Interviewer: The target is the CMP/dCMP deaminase zinc-binding protein from Haliscomenobacter.

Target sequence: MLNSSLHPFFLRCHELAATSAELGNPPVGAVLIRDGLIIAEGLELARSSGDVTRHAEIEAIRAAVHILKTSDLSDCELITTHEPCVMCAYAIRHYRIRRVVYELAVPTVGGVSSKFPVLSDPTFWEARPVPEIHLGF

Starting binder: DDDDDDEEEYELLVYRAGIIYYEKFGHKNGLSSFEAYVEGIEVAKKMSVEELKKFIKEYLASQ

Folding the sequences together gives this model.
């Protein structure tokens, strides 16, 4: 699923990842898209802030919920450099995000590739749909 | 025009290869996160488009 129409969104994620690294964090970056437009962005801030919940995906989701004034993100897509971990996967499912695209797997704690497929298992949480999941390559 | 698409593709390939390099090697050298990230980007910038594609393809096959 390497679609050149996603290139600008991934380029922005990588700019954010560079900023995350500059601030002393792992180089992770994420954006939320609605109607083909970036509506929220997230930096990875967990290490520098001392708050384990400040993953790029959570930061982007938090910003989107604030901006849109809704907990229903079912018309949004998440584009991120790294596979969302189990924490972020829970949030993605909770907010009903329609699609997730990421570049790099995180097999230790990733919500798709680890032992805990919180993002991709449809039987886990019937009230919260599994998003479409694609690799960004 | 094709030149603009090639520049965006090259830039994205560099970013992708650089962050892959960081993931594989960045934690082993006593560098800060930023220093390790910059090293990965600089290594990626020395690769041709074909070398970048091969490096990325090999990483994806190993996941």
């Amino acid at each position: 699923m390497l679609n050149s129409s996603l290139h600008p969104f991934f380029l922005r994620c990588h700019e954010l990842a560079a900023t995350s690294a500059e601030l002393g964090n792992p180089p992770v970056g994420a954006v939320l898209i609605r109607d083909g437009l970036i509506i929220a962005e997230g930096l990875e801030l967990a290490r520098s802030s001392g708050d384990v919940t400040r993953h790029a995906e959570i930061e982007a989701i938090r910003a989107a919920v604030h901006i849109l004034k809704t907990s229903d993100l079912s018309d949004c897509e998440l584009i991120t450099t790294h596979e969302p971990c189990v924490m972020c996967a829970y949030a993605i499912r909770h907010y009903r995000i329609r699609r997730v695209v990421y570049e790099l797997a995180v097999p230790t704690v990733g919500g798709v590739s680890s032992k805990f497929p919180v993002l991709s298992d449809p039987t886990f949480w019937e009230a919260r749909p599994v998003p479409e999941i694609h690799l960004g390559f | 025009d094709d030149d603009d698409d090639d520049e965006e593709e090259y830039e994205l390939l560099v970013y992708r290869a650089g962050i892959i390099y960081y993931e594989k090697f960045g934690h082993k050298n006593g560098l800060s996160s930023f220093e390790a990230y910059v090293e990965g980007i600089e290594v990626a910038k020395k690769m041709s488009v074909e070398e970048l594609k091969k490096f990325i393809k090999e990483y994806l096959a190993s996941q």

All structures and binding outcomes here are computed predictions, not measurements.

The first mutant of the binder carries Arg16→Asn, Phe34→Asn and Tyr59→Leu. What happens?

Designer: In the parent, Arg16 forms a salt bridge with target Glu103, hydrogen-bonds to the Gly136 backbone and lies against Phe137. Phe34 touches target Ala21 and Glu22, and Tyr59 touches Leu104. Predicted affinity is far lower. No reliable pose emerges, so contacts cannot identify the cause.

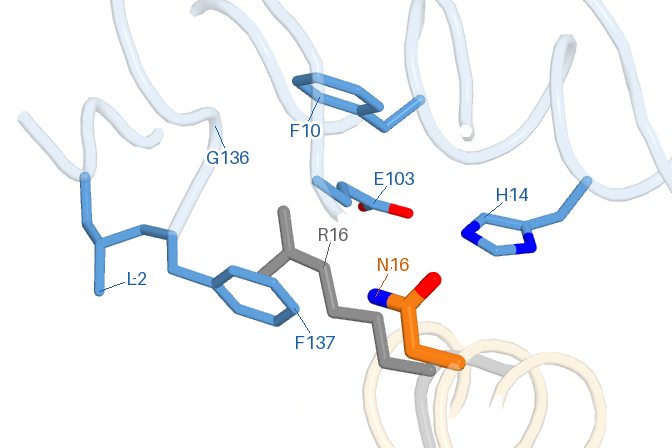
Arg16→Asn overlaid on the parent's pose near target Glu103 and Phe137, with the old side chain gray, the new one orange and target residues blue. These views use one predicted model apiece and draw its polar contacts as dashes; the description keeps to bonds found in a majority of the models.

Interviewer: What about Leu12→Ile with Gln63→Ala?

Designer: Leu12, in helix 1, nestles against target His7, Phe10 and Leu11, while the terminal Gln63 touches Ala105. The mutant comes out far behind in the prediction, with no dependable pose. Branching near the backbone may make isoleucine a poor fit, though neither edit is isolated.

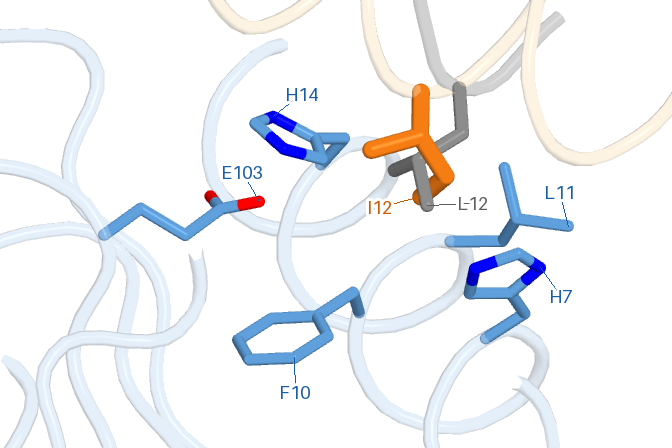
Leu12→Ile beside target His7, Phe10 and Leu11.

Interviewer: And Tyr15→His with Ser33→His?

Designer: Tyr15 rests on target Leu11 and His14, and Ser33, in helix 2, hydrogen-bonds to Arg47. The modelled interface deteriorates. His33 keeps that bond and adds contact with the target's Gly24–Pro26 loop, but His15 loses Leu11. That lost hydrophobic cover may outweigh the gain.

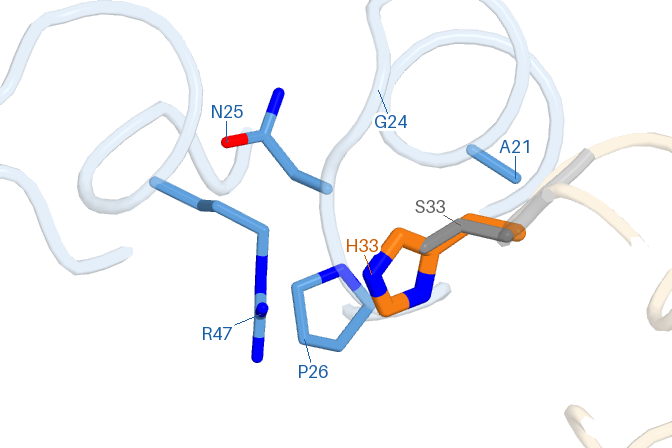
Ser33→His beside target Gly24, Asn25, Pro26 and Arg47.

Interviewer: How do Arg16→Glu, Tyr22→Gln and Ile56→Pro fare?

Designer: Arg16 pairs with target Glu103, Tyr22 touches Pro27, and Ile56 touches Phe137. By the model, this mutant is much less likely to bind, and its placement is uncertain. Glutamate could repel Glu103, and proline could disrupt the binder's helix 3.

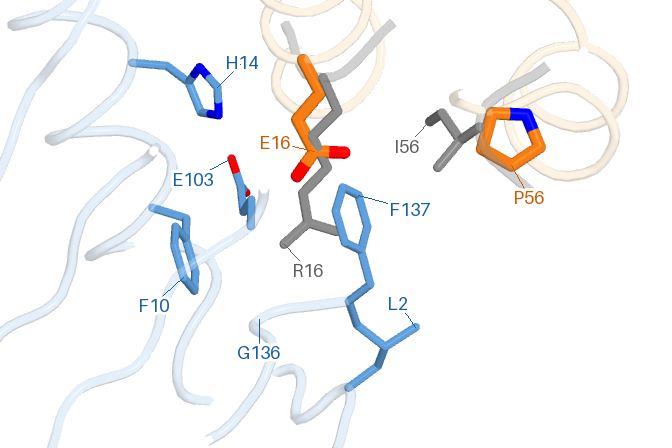
Arg16→Glu and Ile56→Pro overlaid on the parent's pose near target Glu103 and Phe137.

Interviewer: What comes of Glu11→Leu, Arg16→Tyr and Tyr37→Phe?

Designer: Glu11 touches target Leu11, Arg16 pairs with Glu103, and Tyr37 covers Ala18, Ala21 and Pro27. Predicted affinity is much lower. The binder moves elsewhere: Tyr16 meets target Val86, Phe116, Val118 and Phe124, Phe37 meets Met87 and Tyr90, and the new leucine has no steady partner. Losing arginine's polar anchor may contribute.

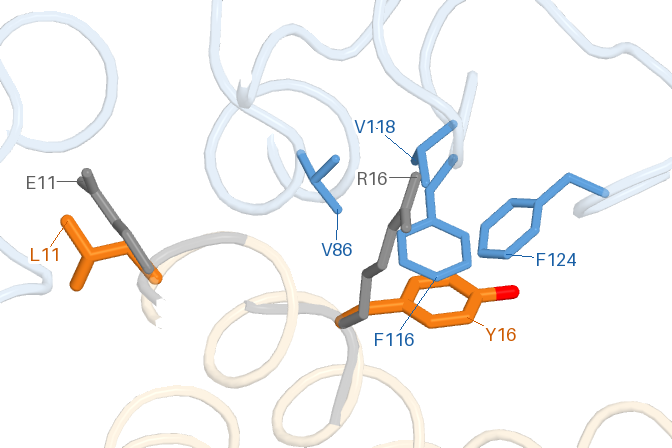
Arg16→Tyr and Glu11→Leu, with the parent overlaid on the mutant's pose, near target Val86, Phe116, Val118 and Phe124.

Interviewer: And Glu11→Lys, Glu23→Asp and Leu60→Ala?

Designer: Glu11 lies on target Leu11, Glu23 hydrogen-bonds to His82, and Leu60 touches Phe137. The prediction is about level, so the parent stays. Lys11 and Ala60 keep those partners, the shorter Asp23 loses its bond, and Ser33 gains target Gly24. Neither that bond nor the bulk of Leu60 seems essential.

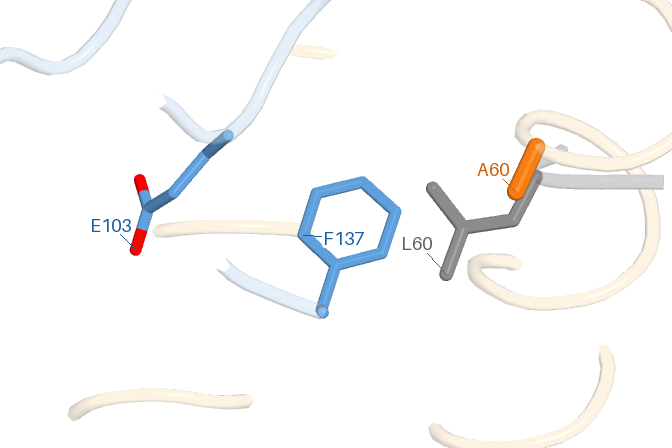
Leu60→Ala beside target Glu103 and Phe137.

Interviewer: What about Ser33→His with Phe34→Lys?

Designer: Ser33 bonds to target Arg47, and Phe34 lies against Ala21 and Glu22. The modelled interface improves, and this mutant becomes the parent. His33 fits against target Gly24, Asn25, Pro26 and Arg47, while Lys34 forms a salt bridge with Glu22. Broader loop contact and a polar partner for that acid may both help.

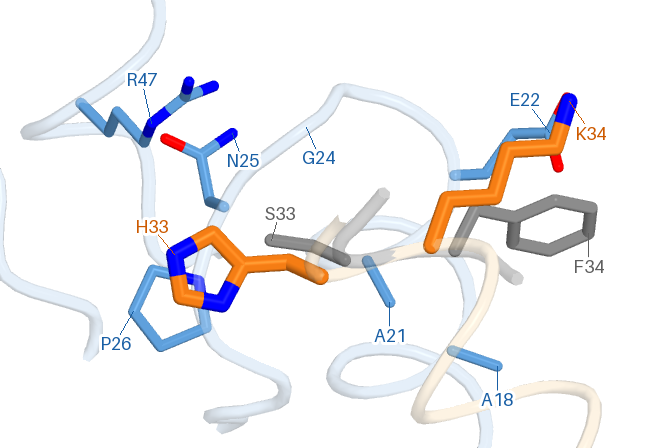
Ser33→His and Phe34→Lys beside target Glu22, Gly24, Asn25, Pro26 and Arg47.

Interviewer: How do Asp4→Glu, Asp5→Glu and Glu11→Arg fare?

Designer: Neither aspartate has a steady partner, and Glu11 touches target Leu11 close to the similarly charged Glu15. Predicted affinity is higher, and all three edits carry forward. Arg11 keeps Leu11 and forms a salt bridge with Glu15, which the earlier lysine does not. Elsewhere, Tyr59 picks up target Leu104 and His33 loses Arg47. Since Glu4 and Glu5 remain unengaged, turning repulsion into attraction is the likeliest reason, though it is not isolated.

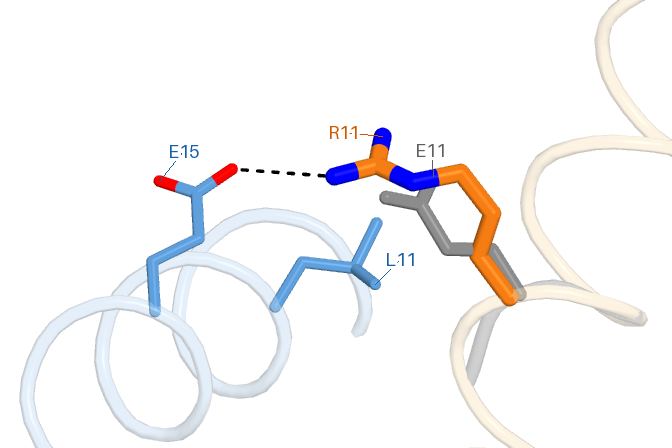
Glu11→Arg beside target Leu11 and Glu15.

Interviewer: And Glu9→Ser, Arg11→Tyr and Tyr22→Phe?

Designer: Glu9 grazes target His7, Arg11 holds Leu11 and Glu15, and Tyr22 touches Pro27. This one comes out behind in the prediction. Ser9 and Phe22 keep their contacts, and His33 trades target Gly24 for Arg47. Tyr11 only brushes Leu11 and cannot make the salt bridge, which probably explains the drop.

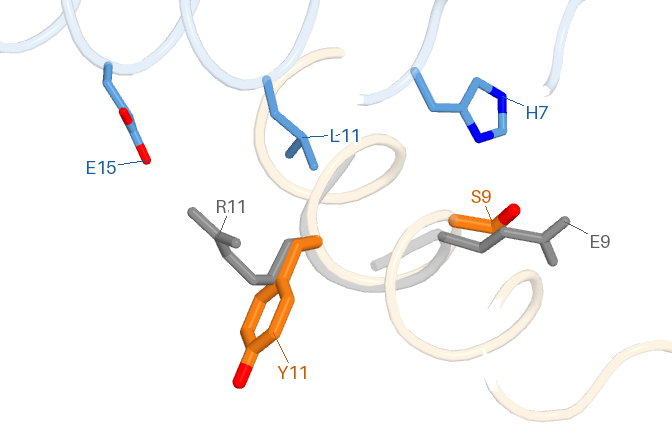
Arg11→Tyr and Glu9→Ser beside target His7, Leu11 and Glu15.

Interviewer: What happens with Leu12→Asp and Leu60→Ala?

Designer: Leu12 sits among target His7, Phe10 and Leu11, and Leu60 touches Phe137. The modelled interface deteriorates sharply. Asp12 keeps His7 and hydrogen-bonds to target His14 but loses both hydrophobic partners. Arg11 loses its salt bridge, and Ile19 leaves target His14 and His82. Ala60 still touches Phe137 and is tolerated earlier, so I suspect the charge placed in a greasy patch.

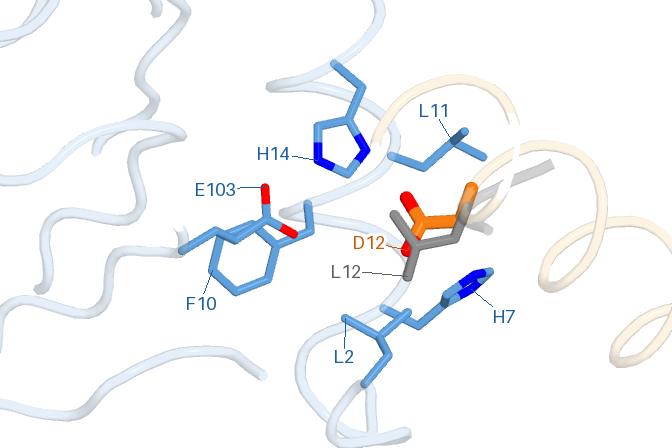
Leu12→Asp beside target His7, Phe10, Leu11 and His14.

Interviewer: What about Asp6→Ala, His27→Lys and Lys53→Glu?

Designer: None of these binder residues steadily touches the target. Predicted affinity is essentially unchanged, and the parent stays. The replacements find no partners either, which probably explains it, although Ile20 loses target Leu104.

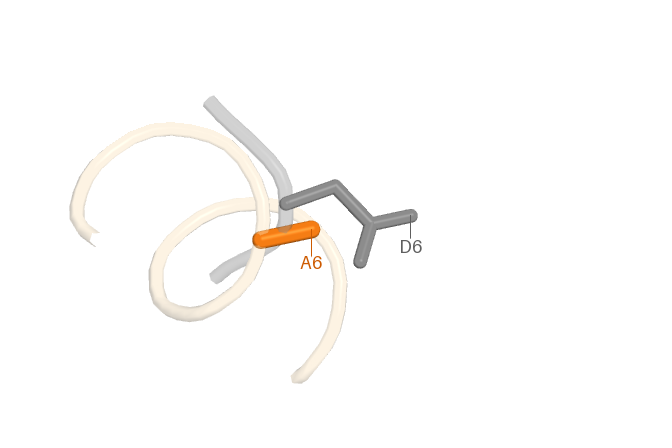
Asp6→Ala, with no target residue near enough to draw.

Interviewer: And Glu23→Lys with Lys34→Arg?

Designer: Glu23 bonds to target His82, and Lys34 pairs with Glu22. The mutant is less likely to bind, by the model. Lys23 bonds to the target's Ala105 backbone instead, and Arg34 touches Ala21 and Glu22 without a salt bridge. Since the His82 bond appears dispensable, the charge reversal or arginine's fit may be responsible.

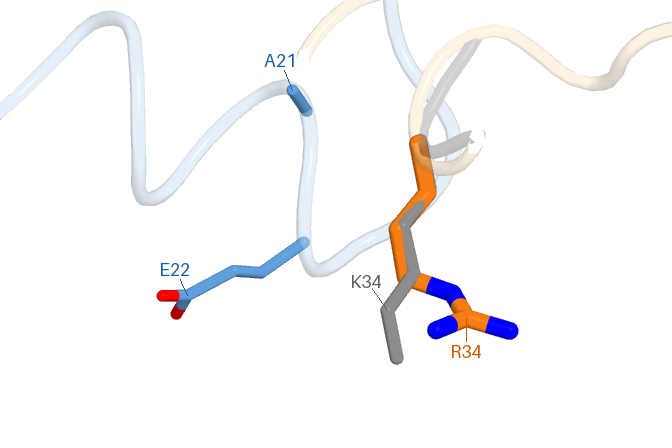
Lys34→Arg beside target Ala21 and Glu22.

Interviewer: How do Tyr15→Ala and Arg16→Trp fare?

Designer: Tyr15 covers target Leu11 and His14, and Arg16 engages Glu103, Gly136 and Phe137. The prediction puts this mutant far behind. Ala15 keeps only His14, while Trp16 touches arginine's partners without the salt bridge or hydrogen bond. Ile19 also loses target His82, and Ile56 loses Phe137. Bulk apparently cannot replace those polar bonds, though the missing tyrosine ring may matter too.

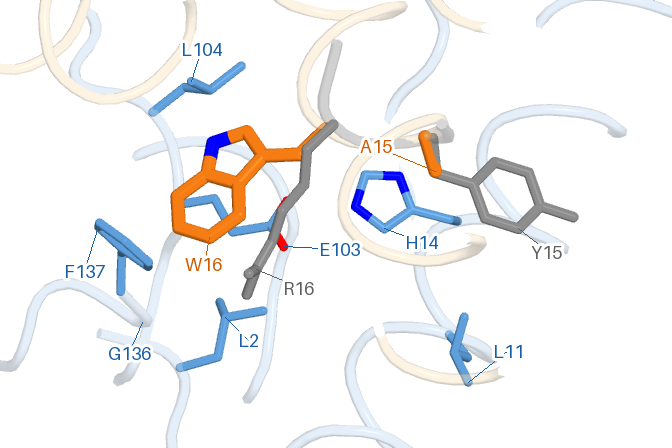
Arg16→Trp and Tyr15→Ala beside target Leu11, His14, Glu103 and Phe137.

Interviewer: What comes of Glu23→Asp, Tyr37→His and Ile56→Met?

Designer: Glu23 bonds to target His82, Tyr37 covers Ala18, Ala21 and Pro27, and Ile56 touches Phe137. Predicted affinity is far lower. Asp23 disengages, while His37 and Met56 keep their partners. Despite some new contacts elsewhere, Arg11 loses its bridge to target Glu15 and Arg16 its bond to Gly136. The smaller, more polar histidine may suit its nonpolar patch poorly, but the contacts don't single out one edit.

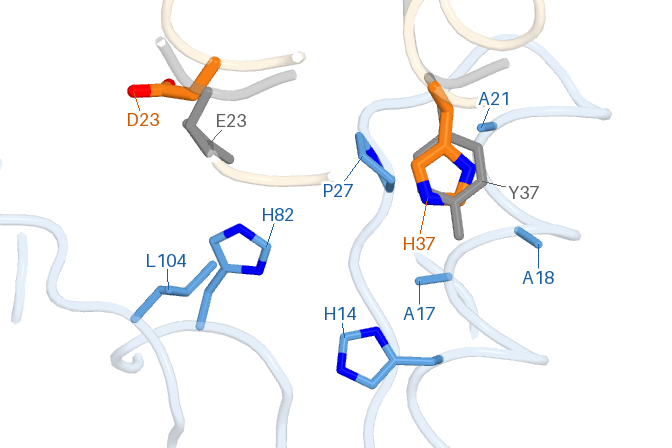
Tyr37→His and Glu23→Asp beside target Ala18, Ala21, Pro27 and His82.

Interviewer: And Leu12→Met, Ile19→Trp and Ile20→Phe?

Designer: Leu12 occupies the patch around target Phe10. Ile19 sits among target His14, Pro27, His82 and Leu104, and Ile20 also touches Leu104. The model makes binding much less likely and offers no trustworthy pose. The large rings may overcrowd the centre of the interface.

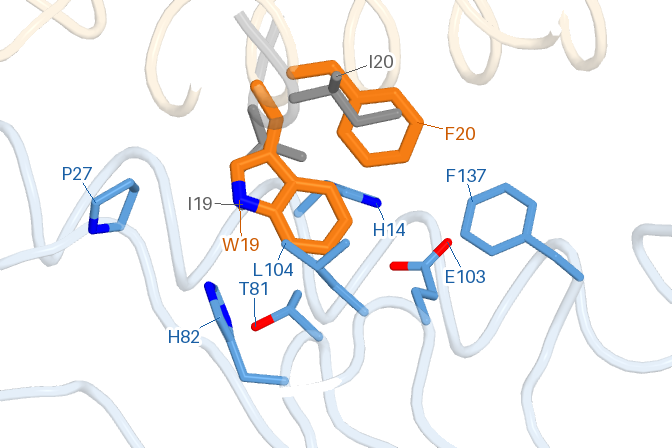
Ile19→Trp and Ile20→Phe beside target His14, Pro27, His82 and Leu104.

Interviewer: What about Glu8→Lys with Lys34→Asn?

Designer: Glu8 touches target Leu11, and Lys34 pairs with Glu22. The mutant roughly ties in the prediction, so the parent stays. Lys8 keeps Leu11, and Asn34 touches target Ala21 and Glu22. The salt bridge seems optional, unless Lys8 offsets its loss.

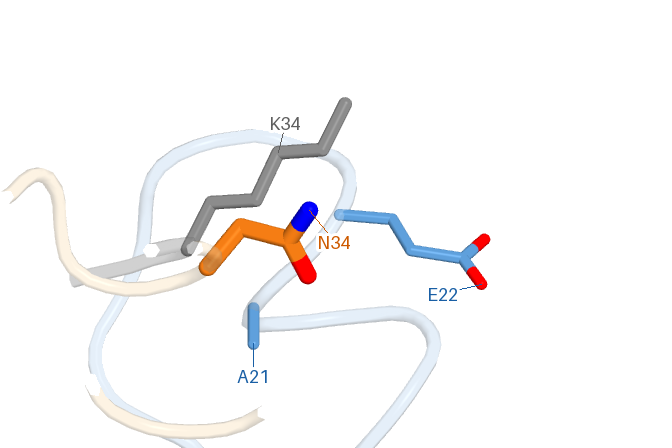
Lys34→Asn beside target Ala21 and Glu22.

Interviewer: Which design is best overall?

Designer: The one carrying Asp4→Glu, Asp5→Glu, Glu11→Arg, Ser33→His and Phe34→Lys. It comes out far ahead of the start in the prediction, with a confidently modelled interface.

Final binder: DDDEEDEEEYRLLVYRAGIIYYEKFGHKNGLSHKEAYVEGIEVAKKMSVEELKKFIKEYLASQ

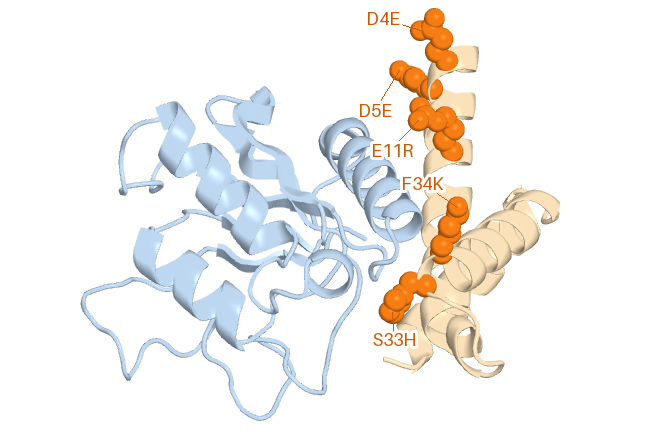
The final complex, with the target pale blue, the binder pale orange and side chains that differ from the start as orange spheres.

Interviewer: What does this target want from a binder?

Designer: With edits always grouped, individual roles are inferred. On helix 1, the predictions favor Leu12 and Tyr15 over the patch around target Leu11, and compact hydrophobic side chains at 19 and 20 beside target Leu104. They also favor arginines at 11 and 16, facing target Glu15 and Glu103.

On helix 2, they favor His33 against the target's Gly24–Pro26 loop, lysine or perhaps asparagine at 34, and Tyr37 over target Ala18, Ala21 and Pro27. Helix 3 covers target Phe137 and Leu104 with Ile56 and Tyr59, while position 60 tolerates alanine.

The changes to avoid, by the model, are replacing Arg16, putting an acid at 12, shrinking Tyr15 or Tyr37, crowding 19 and 20 with aromatics, and placing proline in helix 3.